# Minibinder mutations against the major MR/P fimbria protein

A phenylalanine in the last β-strand of the target, the major MR/P fimbria protein of Enterobacterales, lies at the centre of the binding site. A 93-residue minibinder pairs its own strand with this one and rests helices nearby. All structures and binding changes described here are computed, not measured.

Target sequence: MLKKMMLMSAVATLCTGLSSVYAADPTPDPSPGVVDQGSGKVDFTGSVIDAPCSVDANDGKPVDLGSTSLQSLKDGVTNPKSFNINLKNCNIGDATKSKTVYITFTGSGAYEPTGNNPNILGVTGSAQNVGIILQNGSSQQITLGKTFPVREIKNGNQDLPFAAYVTRVGTADPVPGQFFSTANFTLTYL

Starting binder: GFREEMRRQAEEADRQAGPGELNKFRIRAYQMTPLEALADKLEILAELMAEYEEALRRGLGADTPEGRAQYRDWQRKYREFRRQYEEEKRRQQ

Modelled complex:
Amino acid sequence: MLKKMMLMSAVATLCTGLSSVYAADPTPDPSPGVVDQGSGKVDFTGSVIDAPCSVDANDGKPVDLGSTSLQSLKDGVTNPKSFNINLKNCNIGDATKSKTVYITFTGSGAYEPTGNNPNILGVTGSAQNVGIILQNGSSQQITLGKTFPVREIKNGNQDLPFAAYVTRVGTADPVPGQFFSTANFTLTYL
Amino acid sequence: GFREEMRRQAEEADRQAGPGELNKFRIRAYQMTPLEALADKLEILAELMAEYEEALRRGLGADTPEGRAQYRDWQRKYREFRRQYEEEKRRQQ
């Protein structure tokens, strides 16, 4: 029962046919079309996307919602945690002009008998019957999937303020446990 | 549309969360393609114009020089971004 282990690499080669194959390497370095640079194309559409800022959220860290007691959840007591969306090195050109930044938060809504609730971000993990409410900078609740204006922006660095807190979903008692969630956002400058 | 894809990506990220992310909430910027970004601008402008038109119909004080100027600006931007959208669409196909 001897070894074909040294032939394993040769077996892969044999699938293609022959040893003479060594010469003409079929080095398909199929870089995503970009490698095929026979045409240094110059597009006048280079700034079709108006993306005047570098963007980060909460300085690149998850928002830590901490622990919330069962009694607080049942009583509707909230403990909002602030976070920012960081706009860095914004360049909107002429300093006498302004752009309004619009935001949409998206994520899976918490499940209720009527379907996903776009007012409450759903969570995963061992905690049950809880979700996350997002708030704008005026502590007003944010609806997932709905676009709204945040502020006029300027050149330079700026933070967009938000907050989030854990809340009860439905009428069943919350089940203690750990949770995690993710929301995406888009920014549009008009 | 891409908003549905964004939501699906968030759900997948949640399923893949590791132990160090417990009791945490992640927020991610979605990177739109050129065509997606133009489509998003058009959608927002259409909503703004529709809201203004509804306010006019309901007599909610929208018929002011400032409101009319804003509406014309939205119309101008909409035409421009629609032109860019069609051009970008052709460039990709």

## 1. E11D

E11D is predicted to be beneficial. The shorter acid in the binder's first helix keeps the hydrogen bond to target S108, possibly with less flexibility to surrender. The pose also shifts, bringing binder K24 against target V63 and D64. The mutation is carried forward.

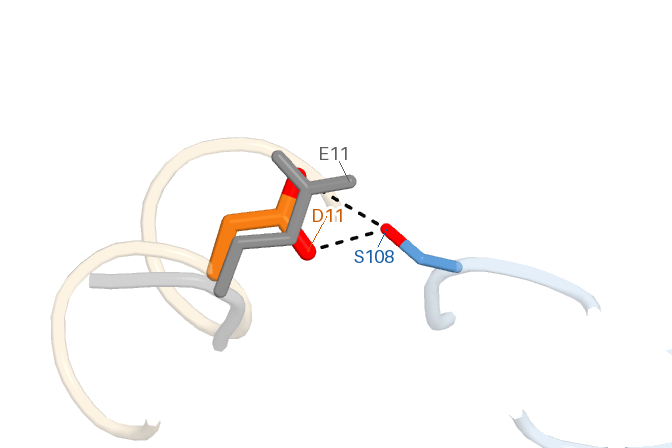
E11D beside target S108, with the old side chain gray, the new one orange and target residues blue. Throughout, dashed lines are the polar contacts of just the one model drawn; the text counts only contacts that most of the models share.

## 2. L22G

L22G is computed to be strongly unfavorable. Leucine in the loop before the binder's strand rests on target Q178, whereas glycine makes no lasting contact. Losing the side chain and loosening the backbone probably both destabilize the approach to the strand.

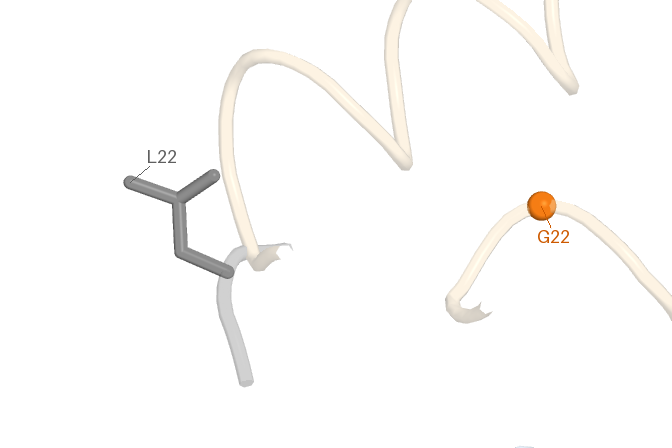
L22G, with the old binder overlaid on the new pose.

## 3. R3K

The prediction for R3K is neutral, so arginine stays. Lysine in the first helix still lies against target T104 and hydrogen-bonds to the G145 backbone. It gives up the bond to target T147, which appears dispensable here.

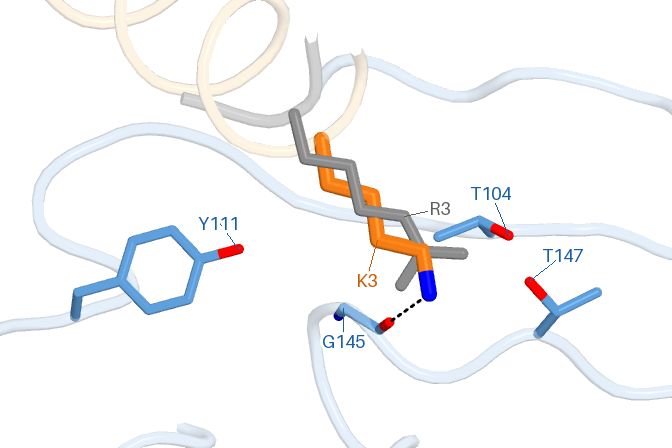
R3K near target T104, Y111, G145 and T147, with the old binder overlaid.

## 4. E5W+D40T

Together, E5W+D40T are predicted to be neutral and are not retained. Binder position 5 makes no persistent target contact as either residue. In the second helix, threonine replaces the hydrogen bond to target T188 with simple packing, suggesting that this bond is not essential.

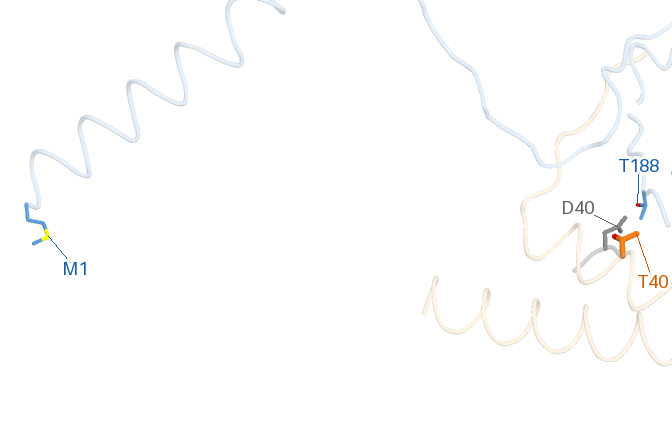
D40T with target M1 and T188.

## 5. K41V

K41V is predicted to be strongly deleterious. Lysine reaches from the second helix to target L190, the terminal residue, while valine only grazes T188 and L190. Valine is probably too short for this gap, and its branched shape also suits helices poorly.

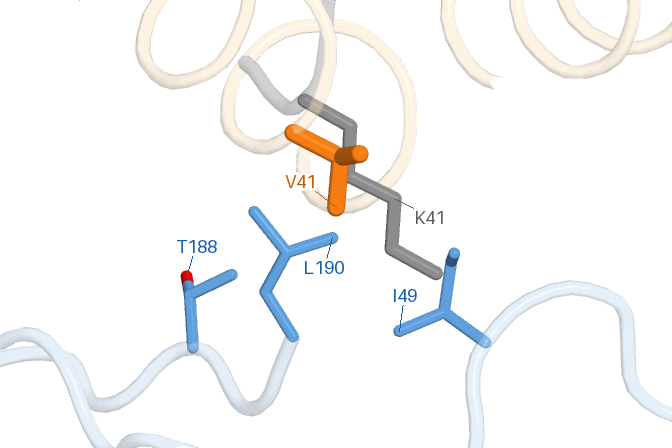
K41V near target I49, T188 and L190, with the old binder overlaid.

## 6. Y30S+Q92Y

The Y30S+Q92Y mutant is computed to be unfavorable. Just past the binder's strand, serine keeps the backbone pairing with target F185 but loses the tyrosine's packing against T186. Binder position 92 stays out of contact, making the lost ring the likelier cause, though it is not tested alone.

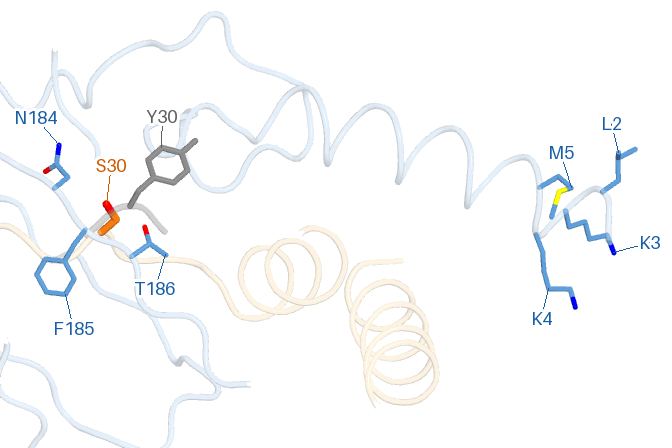
Y30S with target N184, F185 and T186.

## 7. M32D

A deleterious effect is predicted for M32D. This loop methionine lies against target T186, but aspartate merely brushes I49, T186 and L187. A short, charged group is probably a poor substitute for flexible nonpolar cover.

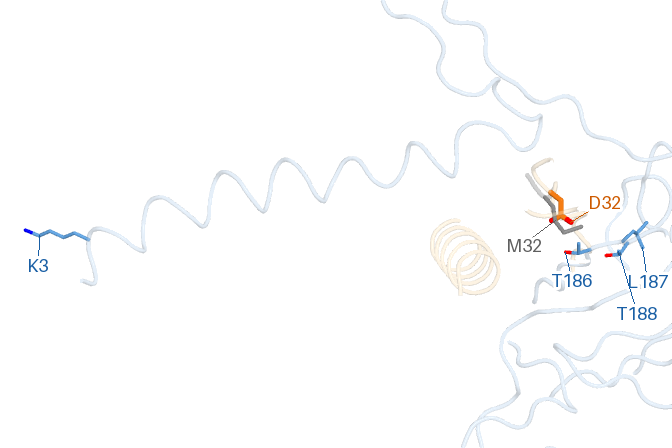
M32D with target T186, L187 and T188.

## 8. I27F+R28H

I27F+R28H is computed to be strongly unfavorable. On the binder's strand, phenylalanine keeps the isoleucine's contacts with target A57, F83 and F185 and adds V63, F105 and A183. Histidine preserves the arginine's contacts. Binder I44, meanwhile, leaves target Y102 and L190. The larger ring may displace the binder, but the two mutations cannot be separated.

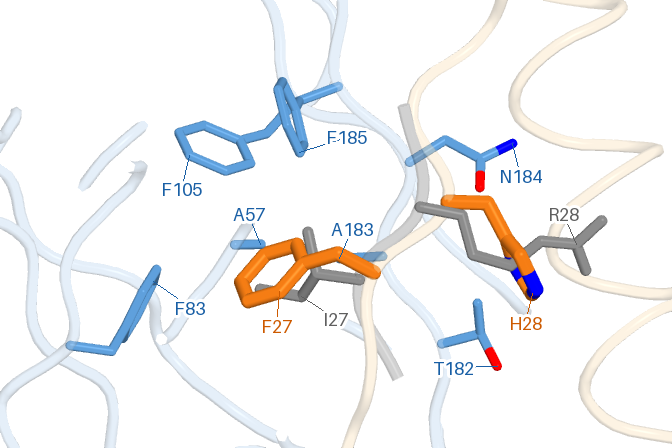
I27F and R28H near target A57, F83, F105 and T182 to F185, with the old binder overlaid.

## 9. Q9F+Y30S

Q9F+Y30S is predicted to be deleterious. Phenylalanine in the first helix loses the glutamine's marginal contact with target N184, and serine again gives up packing on T186. Both mutants containing Y30S fare worse, which points to the tyrosine without clearing Q9F.

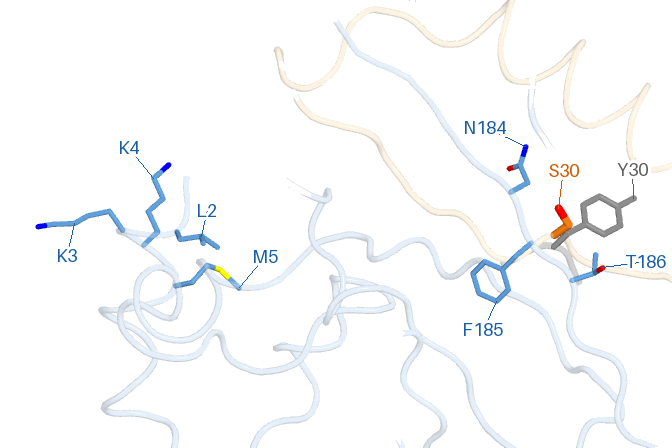
Y30S beside target N184, F185 and T186.

## 10. F25V

F25V is computed to be favorable and joins E11D in the best design so far. Valine keeps the strand's backbone bond to target V63 and packs against L65, I132 and S181, giving up side-chain contact with V63, F83, L134 and A164. The pose shifts, and binder F2 and A10 meet target T104 and G107. A small, strand-favoring residue may let the whole binder seat better.

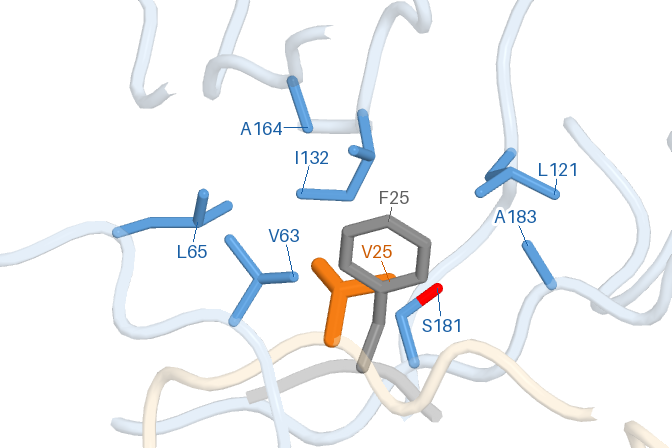
F25V among target V63, L65, L121, I132, A164, S181 and A183.

## 11. Q31H

Q31H is predicted to be neutral and is not kept. This loop residue trades a glancing contact with target Q37 for packing against I49, a peripheral change that seems to count for little.

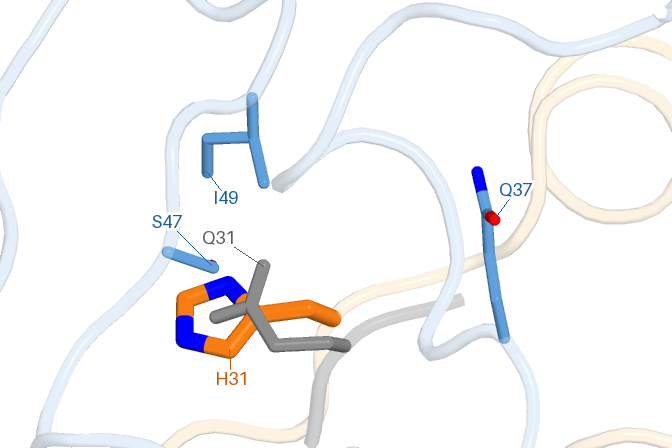
Q31H with target Q37, S47 and I49.

## 12. R28Y

For R28Y, the computed effect is unfavorable. Tyrosine maintains backbone pairing with target A183 and F185, still packs on T182 and adds N184. However, binder F2 leaves target T104 and T186, so the rigid ring may disturb the seating of the first helix.

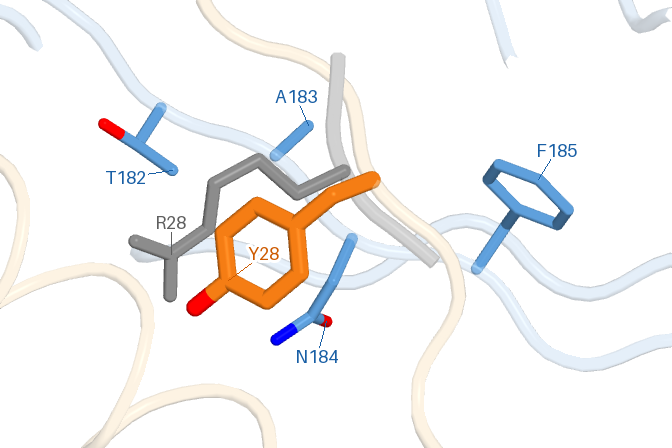
R28Y beside target T182 to F185.

## 13. V25I

V25I is predicted to be deleterious. Isoleucine gains packing with target V63 but loses L65, and binder F2 and R3 lose contacts with target T104 and G145. Valine is thus preferred over both larger residues tried, suggesting that this pose leaves little spare room.

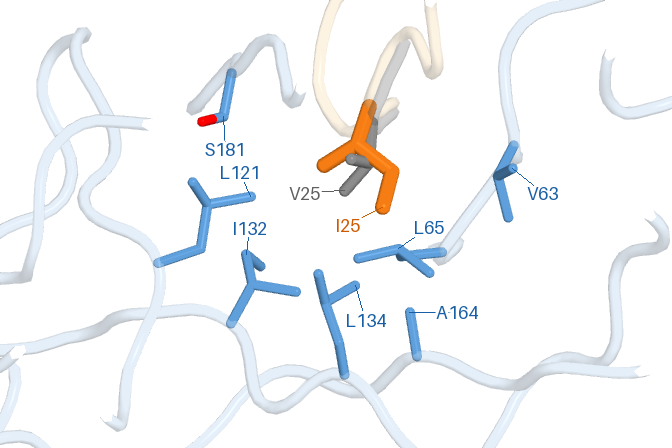
V25I among target V63, L65, L121, I132, L134, A164 and S181.

## 14. Q9I

Q9I is computed to be strongly unfavorable. Both side chains only skim target N184, so local contacts do not explain the result. Binder F2, M6 and R7 all lose packing contacts, hinting that a nonpolar residue here repositions the first helix.

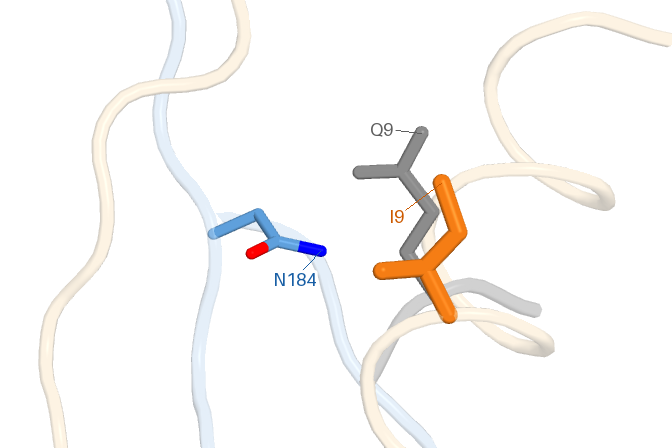
Q9I beside target N184, with the old binder overlaid.

## 15. R7K+I44M

The pair R7K+I44M is predicted to be deleterious. Lysine in the first helix weakens the arginine's packing against target T106 and G107. Methionine in the second helix meets the same target residues as isoleucine: Y102, T147, T188 and L190. Either the looser contact or methionine's greater flexibility could be responsible.

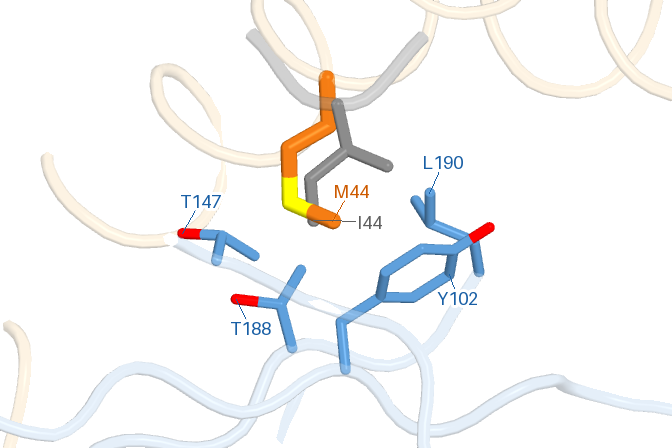
I44M with target Y102, T147, T188 and L190.

## 16. T33S+P34T

T33S+P34T leaves predicted binding essentially unchanged and is set aside. At the start of the second helix, serine loses a faint contact with target I49, and threonine approaches I49 less closely than proline does. This edge of the interface appears tolerant.

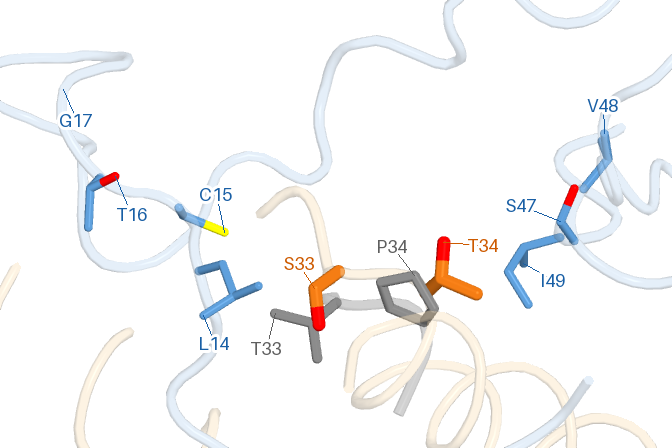
T33S and P34T near target S47, V48 and I49.

## 17. D40Q+E86R

D40Q+E86R is predicted to be beneficial, and both mutations are carried forward. Aspartate hydrogen-bonds to target T188, whereas the longer glutamine packs on T188 and reaches T147 for a hydrogen bond. That reach is a plausible source of the gain. Binder position 86 in the third helix makes no stable target contact, but an indirect contribution remains possible.

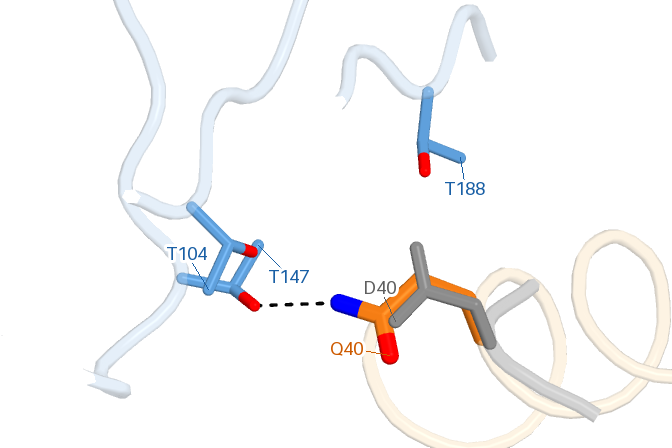
D40Q with target T104, T147 and T188.

## 18. K24F+Q31L

K24F+Q31L is computed to be unfavorable. On the binder's strand, phenylalanine keeps contact with target P62 and D64, loses V63 and forms a backbone bond with S181. Leucine newly packs against target I49. Lysine may suit the acidic D64 better, though neither mutation is isolated.

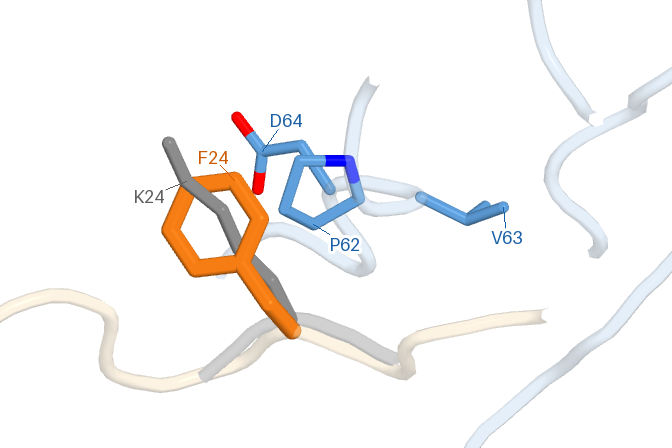
K24F with target P62, V63 and D64.

## The final design and what the target favors

The best design overall is mutant 17, carrying E11D+F25V+D40Q+E86R. Its predicted binding is far better than that of the starting binder, and its modelled interface is confident.

Final binder: GFREEMRRQADEADRQAGPGELNKVRIRAYQMTPLEALAQKLEILAELMAEYEEALRRGLGADTPEGRAQYRDWQRKYREFRRQYREEKRRQQ

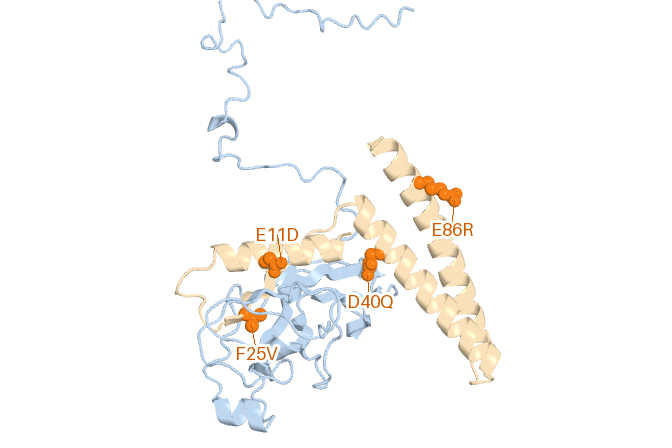
The final complex, with the target pale blue, the binder pale orange and the mutated side chains as orange spheres.

The predictions favor a binder whose residues 23 to 30 pair through the backbone with target V63 and L65 on one side and F179 to F185 on the other. Moderately sized nonpolar side chains suit the groove between them: valine at binder position 25 and, less certainly, isoleucine at 27. Arginine is preferred to tyrosine at 28. The flanking loops favor substantial side chains, with binder L22 on target Q178 and F180, and binder Y30 and M32 on target T186.

In the first helix, binder M6 covers target T106 and N184 to T186, while the predictions favor a short acid at 11 and the polar glutamine at 9. In the second, they favor reach: binder Q40 extends to target T147, and binder K41 packs on target L190 and forms a salt bridge with D50. Binder I44 packs alongside against target Y102.

The changes predicted to be worth avoiding are short replacements at binder positions 22, 32, 41 and probably 30, isoleucine at 9, and extra bulk along the strand, where added contacts can accompany worse predicted binding.